# Replacements in a minibinder against a Bacteroidota acyl-CoA thioesterase

Target, an acyl-CoA thioesterase from Bacteroidota (possibly one domain of it): MNKMGEKATDLICEKELNIRFSDTDAMGIVWHGNYIKYMEDGREAWGLEHGLGYMDIYKNKLFTPIVETHLSHKRTLKFGDTAIVKTRYIDSPAAKLIYEYEIYRKSDGALVLKGRTVQVYTDYQENLMLNIPECVREWKQKKGLL

Starting minibinder: DLDYEVTILNFPRQGKAPGVQIIIVSRPDAGVNEDEKEQAKKDVKKQLEEVKKENPEISDERVKQILDYADSQIDKLKSVMAVSVSATDDYFSN

Predicted starting complex, target first:
Amino acid sequence: MNKMGEKATDLICEKELNIRFSDTDAMGIVWHGNYIKYMEDGREAWGLEHGLGYMDIYKNKLFTPIVETHLSHKRTLKFGDTAIVKTRYIDSPAAKLIYEYEIYRKSDGALVLKGRTVQVYTDYQENLMLNIPECVREWKQKKGLL
Amino acid sequence: DLDYEVTILNFPRQGKAPGVQIIIVSRPDAGVNEDEKEQAKKDVKKQLEEVKKENPEISDERVKQILDYADSQIDKLKSVMAVSVSATDDYFSN
């Protein structure tokens, strides 16, 4: 648990992605903006696996805009590589949805990137919610986080 | 091996005011450079003032909130290479 009351959980999903030629720049290296898309793919897979995905949020009439993205670039990926996106849910007592990411190159297990995203909850009128939505509190209870 | 970080701060739209995005590029292994961090804060402030000029619906209160948050994020970094502030219609969705 860090100074903000955040706690890394064991709620993890690993998503395998094949790097396409269209993901790369003129040097054959993955263009840095695509790492955000890989993190999105990992977050989507995580949500499907653990029951707190885009459709779960949508059906409860919430939006979860991303307010912070942090990327720490360590190594590159190239066309033909396979990436493993490991997405971990970070539990917070605040009304935030926090994920941490590690992207590995499958061929040698090298760490390519560490990432983090922070989302907030809004209603459909874009009003920021200051309290954790009831549906999210219920999900946390089911996962033993409350 | 690479040695840089990107921090993207998204401030969602409020009413008719557009959203604001701040991009910060930094080096995690550099020594602490407080002069670069203070310059980055000044650059963010200057760029946000320009954004507000073009988008007067962004309230003074919102500008202060954005600057306070950006300053707190810059304080966590060892150094800052570049900052960029822009208005956007993006919802920053999932």

All structures and binding effects below were computed, and none has been tested experimentally.

## 1. Arg13Asn

The starting design served as the first reference, the running best from which mutants were made. Its loop residue Arg13 formed a salt bridge with target Glu126. Put simply, Arg13Asn was predicted to bind about as tightly as before, and the reference was kept. The shorter, uncharged asparagine only grazed Glu126, suggesting that the charge pair contributed little.

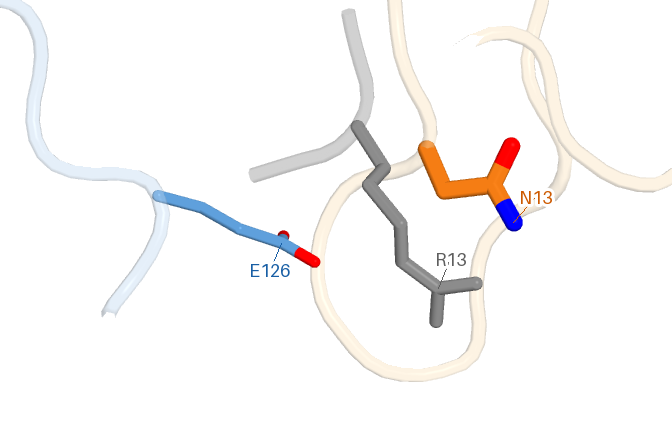
Arg13Asn near target Glu126, with the old side chain gray, the new one orange and target residues blue. Here and below, any dashes link polar atoms that lie close in one sampled model; a bond that most other predictions lack is treated as absent in the text.

## 2. Leu2Glu

Binder Leu2, in the N-terminal loop, lay against target His73, Lys74, Arg75 and Thr76 and made a backbone hydrogen bond with Lys74. The Leu2Glu replacement spared predicted affinity and was not adopted. Glutamate retained only faint contact with His73 and Lys74. Attraction to this basic patch may have offset the lost packing.

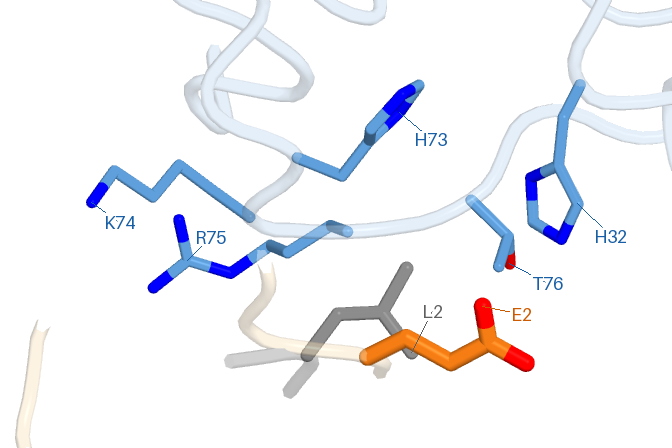
Leu2Glu with target His73, Lys74, Arg75 and Thr76.

## 3. Glu5Trp

Glu5, in the binder's first strand, rested on target Ser72. The model suggested that Glu5Trp left affinity lower than before, so glutamate was retained. Tryptophan still touched Ser72 and added a hydrogen bond to it. These contacts did not explain the decline, although something particular to glutamate may have been lost.

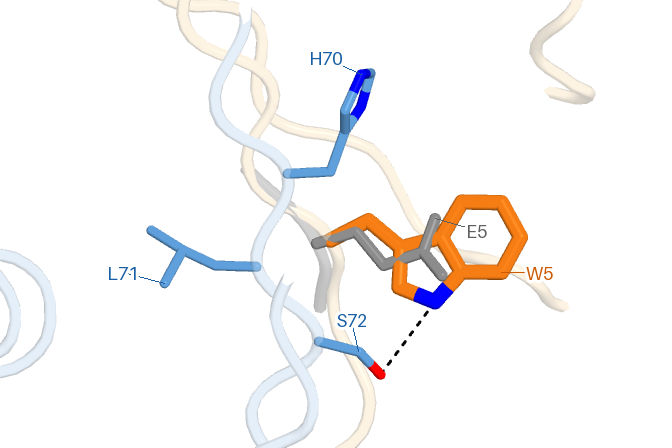
Glu5Trp beside target His70, Leu71 and Ser72.

## 4. Asp90Ser

Asp90, in the binder's C-terminal loop, had no persistent contact with the target. For Asp90Ser the computed verdict was neutral, and the reference stood. Serine likewise stayed clear of the target, which probably explained the tolerance. A hydrogen bond from binder Asn94 to target Thr64 disappeared at no evident cost.

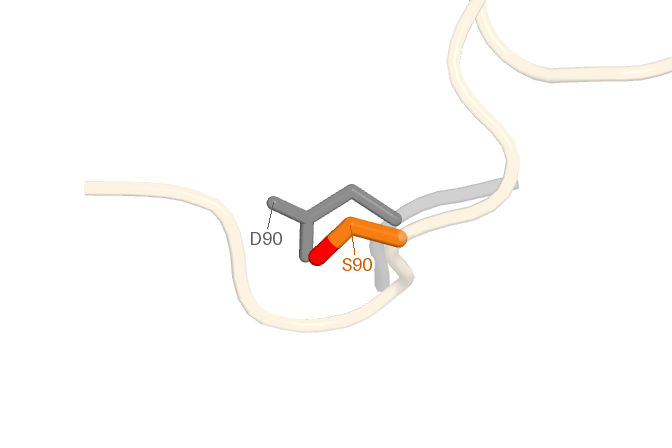
Asp90Ser, with no target residue near enough to be drawn.

## 5. Phe92Leu

Phe92, in the same binder loop, formed a backbone hydrogen bond with target Ile66. The Phe92Leu mutant was expected to hold the target about as tightly as the reference and was set aside. Leucine made no lasting contact, and the bond between binder Asn94 and target Thr64 was again absent. Neither hydrogen bond appeared essential.

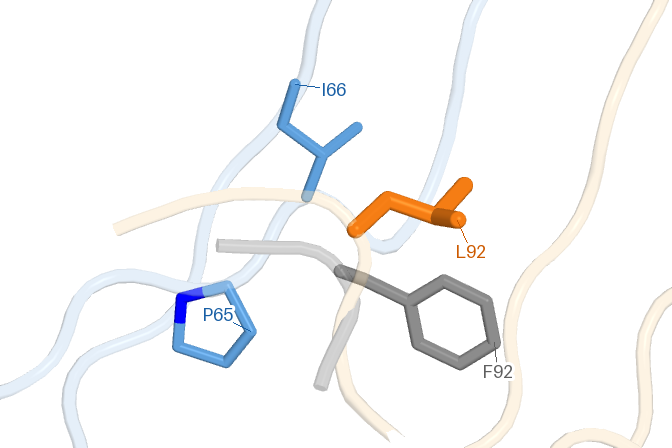
Phe92Leu near target Pro65 and Ile66.

## 6. Ser59Thr

Binder Ser59 sat in a loop with no sustained target contact. Ser59Thr boosted predicted affinity, and this mutant became the reference. Threonine did not engage the target either, so the contacts offered no explanation. Its extra methyl group may have influenced the binder's own conformation.

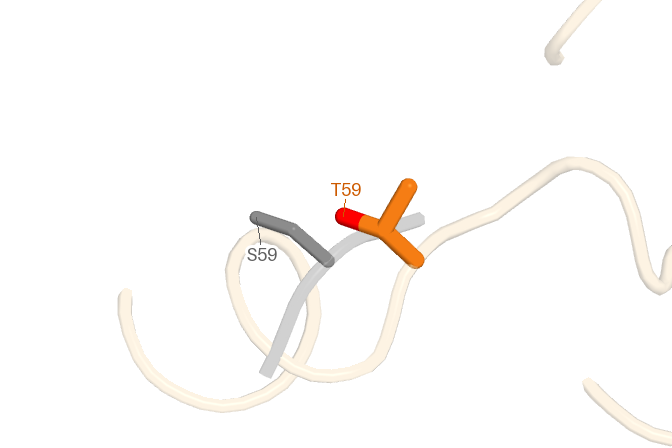
Ser59Thr, with no target residue close enough to show.

## 7. Phe92Val

Binder Phe92, still backbone-bonded to target Ile66, was replaced with valine. Modelled affinity fell below that of the reference, and Phe92Val was discarded. Valine merely brushed target Phe63 and Pro65, while neighboring binder Tyr91 lost its packing on Pro65 and Glu126 and its hydrogen bond to Thr122. Since leucine had been tolerated without the Ile66 bond, the likelier cause was that the short, β-branched valine displaced Tyr91.

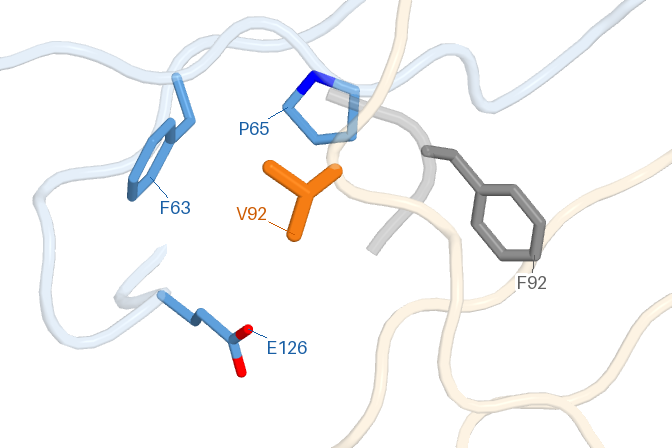
Phe92Val with target Phe63, Pro65 and Glu126, the old binder superposed on the new pose.

## 8. Glu5Ser, Thr7His and Phe92Leu

This mutant combined Glu5Ser, Thr7His and Phe92Leu. The original binder residues touched target Ser72, His70 and the Ile66 backbone, respectively. The computed verdict was a loss, and the reference was kept.

Ser5 hydrogen-bonded to Ser72, His7 lay on His70, and Leu92 met Phe63 in place of Ile66. Binder Tyr91 came away from target Phe63, Pro65 and Thr122. That may have mattered, but no single replacement could be blamed.

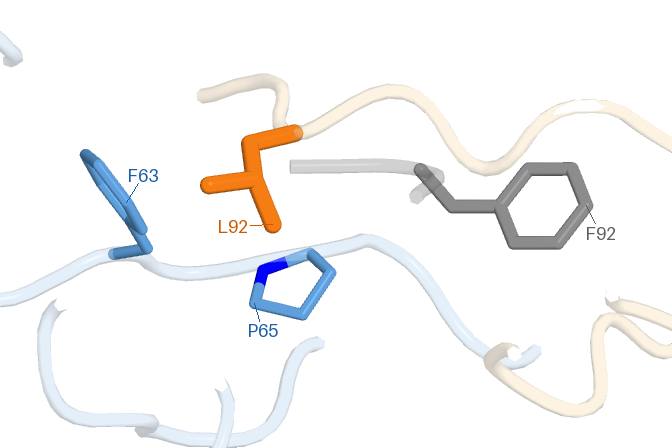
Phe92Leu with target Phe63 and Pro65, the old binder overlaid on the new pose.

## 9. Asp3Glu

Asp3, in the binder's N-terminal loop, made only marginal contact with target His73. Asp3Glu was predicted to make the binder hold less tightly and was not carried forward. Glutamate grazed His73 and Lys74, and binder Leu2 stopped packing against both. The longer side chain may have unsettled the loop, although reduced contact at position 2 had been tolerated in Leu2Glu.

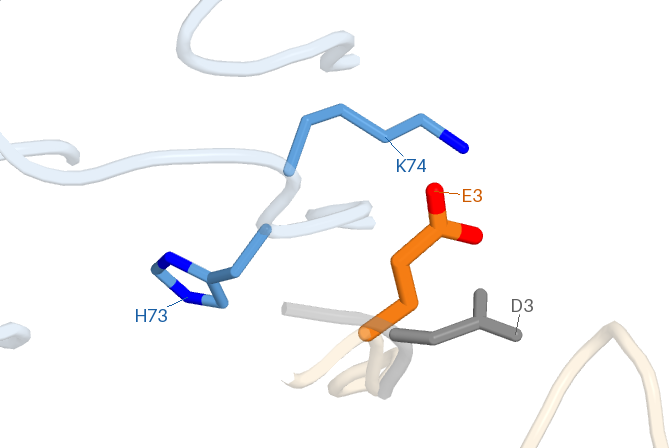
Asp3Glu next to target His73 and Lys74.

## 10. Glu5Arg, Leu9Met and Phe92Met

Glu5Arg, Leu9Met and Phe92Met were introduced together. Binder Glu5 had rested on target Ser72, strand residue Leu9 had lightly touched Val67 and Glu68, and Phe92 had bonded to the Ile66 backbone. The combination compromised predicted affinity and was dropped.

Arg5 hydrogen-bonded to His70, Met9 skimmed Val67, and Met92 skimmed Pro65 and Ile66. Binder Tyr91 again lost target Pro65 and Thr122. Either that loss or the charge reversal at position 5 could have contributed.

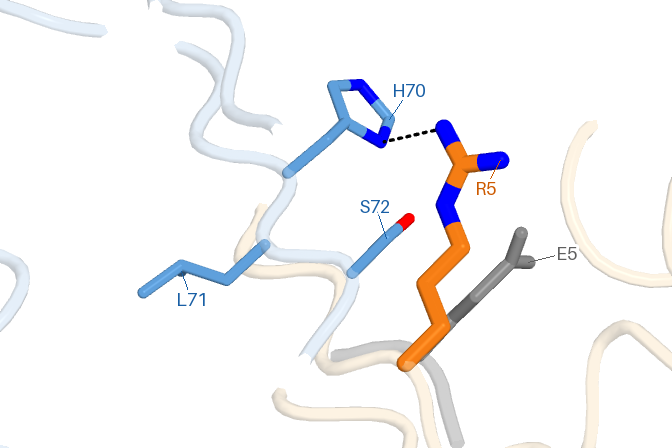
Glu5Arg beside target His70, Leu71 and Ser72.

## 11. Pro12Leu

Binder Pro12, in the loop after the first strand, lay against target Pro65. The model suggested that Pro12Leu left affinity higher than before, and the mutant became the reference. Leucine contacted the same residue. Its longer, flexible side chain plausibly fitted the nonpolar surface around target Pro65 and Val67 better than the proline ring.

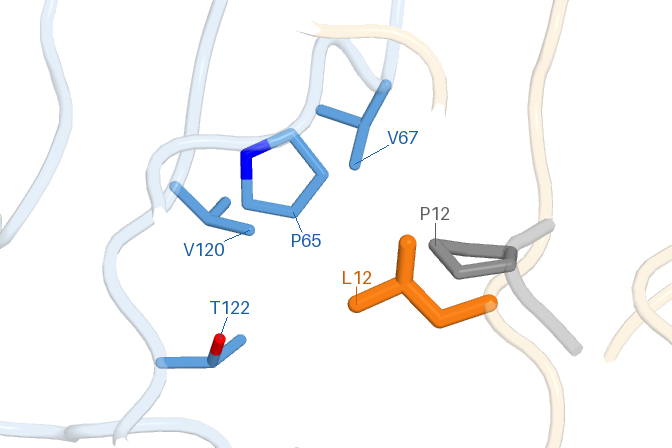
Pro12Leu with target Pro65, Val67, Val120 and Thr122.

## 12. Ser93Asn

Ser93, in the binder's C-terminal loop, was in slight contact with target Thr64 and Ile66. The computed verdict on Ser93Asn was neutral, leaving the reference in place. Asparagine also reached target Arg43 and Gln119, but all its contacts were probably too faint to matter. Elsewhere, binder Thr7 gained a hydrogen bond to target His70.

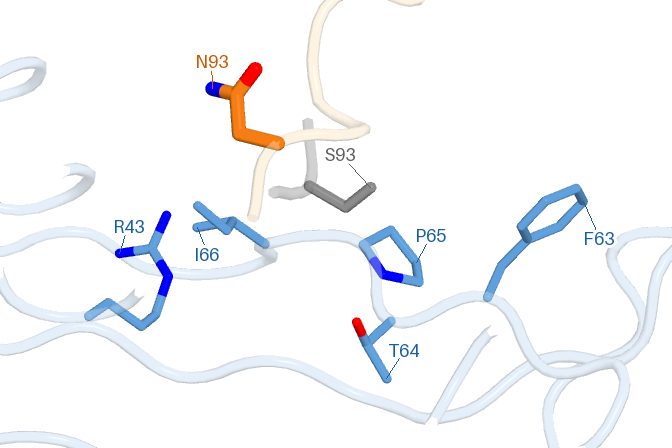
Ser93Asn among target Arg43, Phe63, Thr64, Pro65 and Ile66.

## 13. Asn94Gln

In this reference, the binder's terminal Asn94 only skirted target Glu40, Arg43 and Tyr54. Asn94Gln was predicted to bind much as before and was not retained. Glutamine lay against Tyr54, and its backbone hydrogen-bonded to Arg43. Such contacts may have been worth little at a mobile chain end.

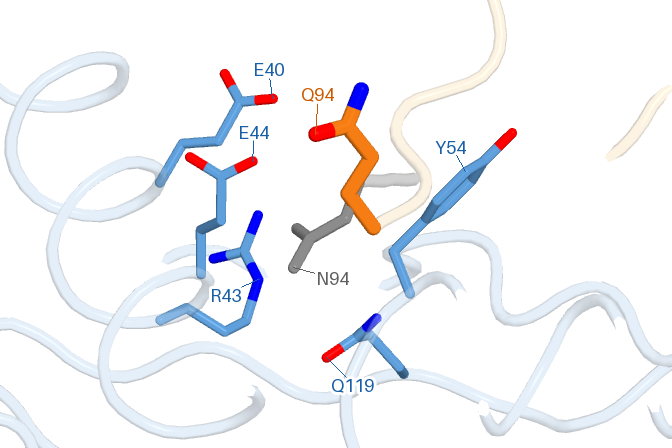
Asn94Gln near target Glu40, Arg43 and Tyr54.

## 14. Asn94Met

The same binder residue, loosely touching target Glu40, Arg43 and Tyr54, was changed to methionine. Asn94Met spared predicted affinity, and the reference stood. Methionine found no stable partner, while binder Leu12 picked up contact with target Val67. As with glutamine, the terminal side chain seemed to matter little.

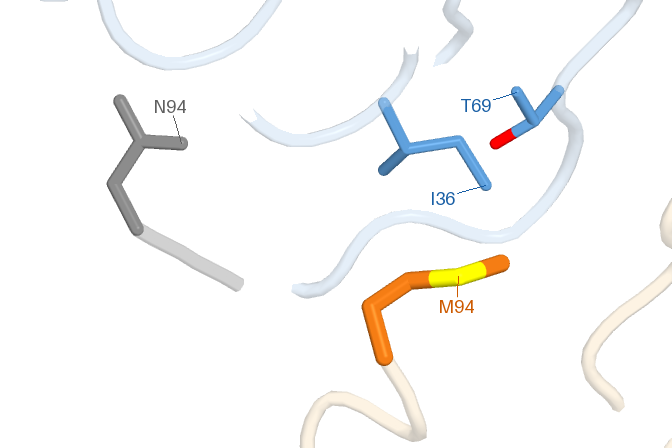
Asn94Met with target Ile36 and Thr69, the old binder superposed on the new pose.

## 15. Leu12Tyr

Binder Leu12, which sat against target Pro65, was replaced with tyrosine. Modelled affinity was lower than before, so leucine was kept. Tyrosine covered Pro65, Ile66 and Val67 and hydrogen-bonded to the Ile66 backbone, while binder Arg13 lost its packing on target Glu126. More contact was therefore not enough, and the large, rigid ring may have crowded a site suited to leucine.

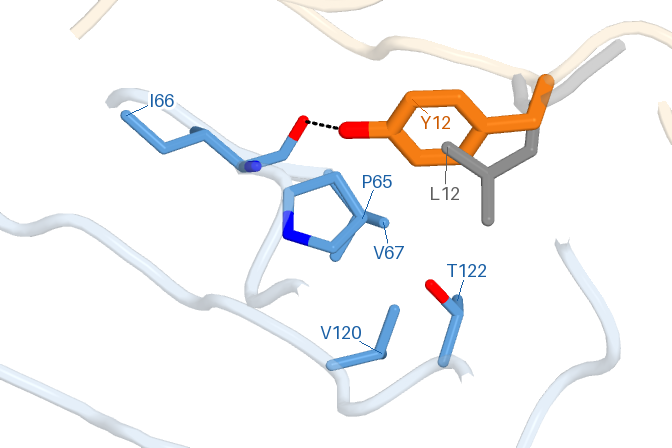
Leu12Tyr with target Pro65, Ile66, Val67, Val120 and Thr122.

## 16. Glu5Asp, Leu12Pro and Tyr91Ala

This mutant carried Glu5Asp, Leu12Pro and Tyr91Ala. In the reference, these binder positions lay on target Ser72, on Pro65, and on Phe63 and Glu126, respectively. The computed verdict was a loss, and none was carried forward.

Asp5 kept touching Ser72 and hydrogen-bonded to it, but Pro12 had no consistent contact and Ala91 only grazed Glu126. Reversing the favorable Pro12Leu and removing an aromatic ring probably reduced nonpolar packing, though the individual effects were not separated.

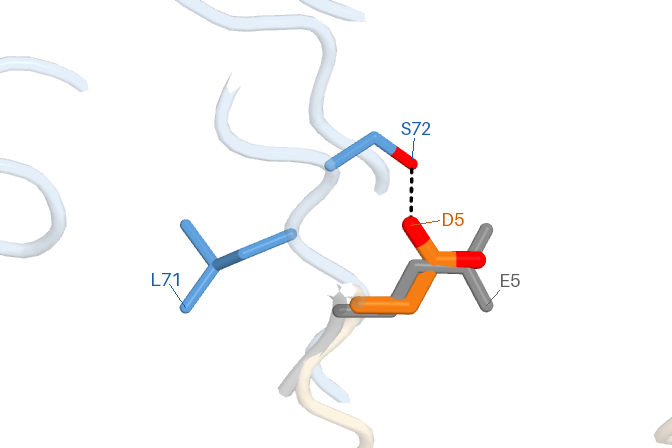
Glu5Asp beside target Leu71 and Ser72.

## 17. Thr7Val

Thr7, in the binder's first strand, leaned on target His70. Thr7Val was expected to bind about as tightly as the reference and was not adopted. Valine preserved that contact, and binder Leu12 also reached target Val67. The two β-branched side chains are similar in shape, which suggested that the hydroxyl was dispensable.

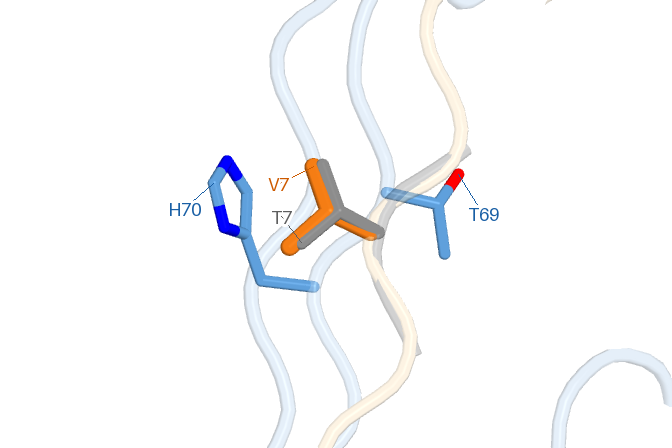
Thr7Val against target Thr69 and His70.

## 18. Asp3Asn, Asp90Glu and Ser93Asn

Asp3Asn, Asp90Glu and Ser93Asn were combined in the binder's terminal loops. Asp3 had grazed target His73, Asp90 had no lasting contact, and Ser93 had brushed Thr64 and Ile66. Together the replacements boosted predicted affinity, and this mutant became the reference.

Asn3 still grazed His73 and Glu90 remained clear of the target, but Asn93 now lay on target Phe63 and hydrogen-bonded to the Thr64 backbone. Binder Asn94 gained a backbone bond with Thr64, Leu12 reached target Val67, and Arg13 stopped packing on Glu126. A better-seated tail was a plausible cause. Ser93Asn alone had been neutral, however, so the gain was credited only to the combination.

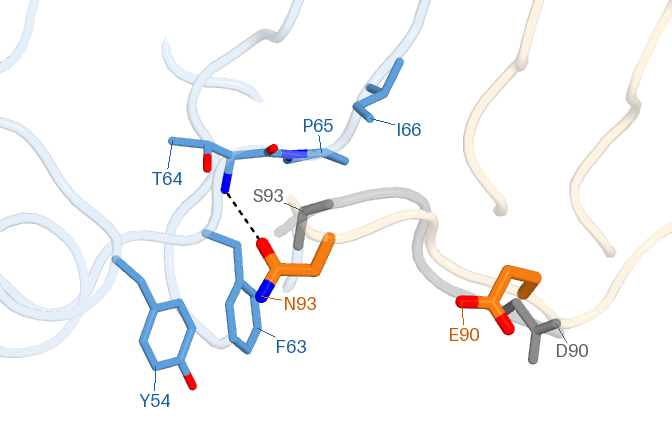
Ser93Asn and Asp90Glu with target Tyr54, Phe63, Thr64, Pro65 and Ile66.

## 19. Leu2Glu

Leu2Glu was applied to the new reference, in which binder Leu2 still spanned target His73 to Thr76 and bonded to the Lys74 backbone. The model left affinity about where it was, and leucine was retained. Glutamate again only skimmed His73 and Lys74, so either the leucine packing counted for little or the added charge compensated.

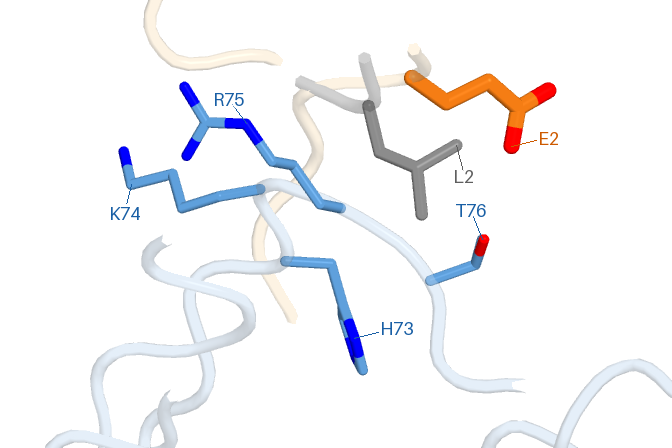
Leu2Glu alongside target His73, Lys74, Arg75 and Thr76.

## The best design and what the target favored

Mutant 18 was the best design overall and was predicted to bind far better than the start, with a confidently modelled interface. It carried Asp3Asn, Pro12Leu, Ser59Thr, Asp90Glu and Ser93Asn.

Final sequence: DLNYEVTILNFLRQGKAPGVQIIIVSRPDAGVNEDEKEQAKKDVKKQLEEVKKENPEITDERVKQILDYADSQIDKLKSVMAVSVSATDEYFNN

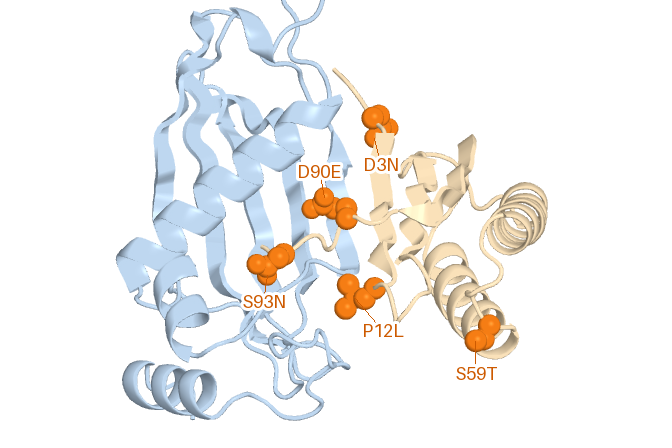
The final complex, with the target pale blue, the binder pale orange and side chains that differ from the start as orange spheres.

The modelled interface centered on strand pairing, with binder Tyr4, Val6, Ile8 and Asn10 making backbone hydrogen bonds to target His73, Leu71, Thr69 and Val67. These positions were never varied, so their side-chain preferences remained unknown. The same held for binder Asp1, paired with target Arg75, and binder Tyr69, bonded to target Glu68. Within the strand, the predictions favored glutamate at position 5, since every mutant lacking it fared worse, although only tryptophan was tested alone. Position 7 accepted threonine or valine against target His70.

Around target Phe63, Pro65 and Val67, the predictions favored leucine at binder position 12 over proline or tyrosine. They were also consistent with keeping Tyr91 seated there and bonded to target Thr122, with phenylalanine or leucine beside it at position 92. Asn93, bonded to the target Thr64 backbone, was favored only in company with Asn3 and Glu90, and Thr59 helped without touching the target.

Binder positions 2, 13, 90 and 94 tolerated the single replacements tried. The predictions argued against glutamate at position 3, tryptophan at 5, tyrosine at 12 and valine at 92, and against treating an added hydrogen bond or wider contact as an improvement in itself.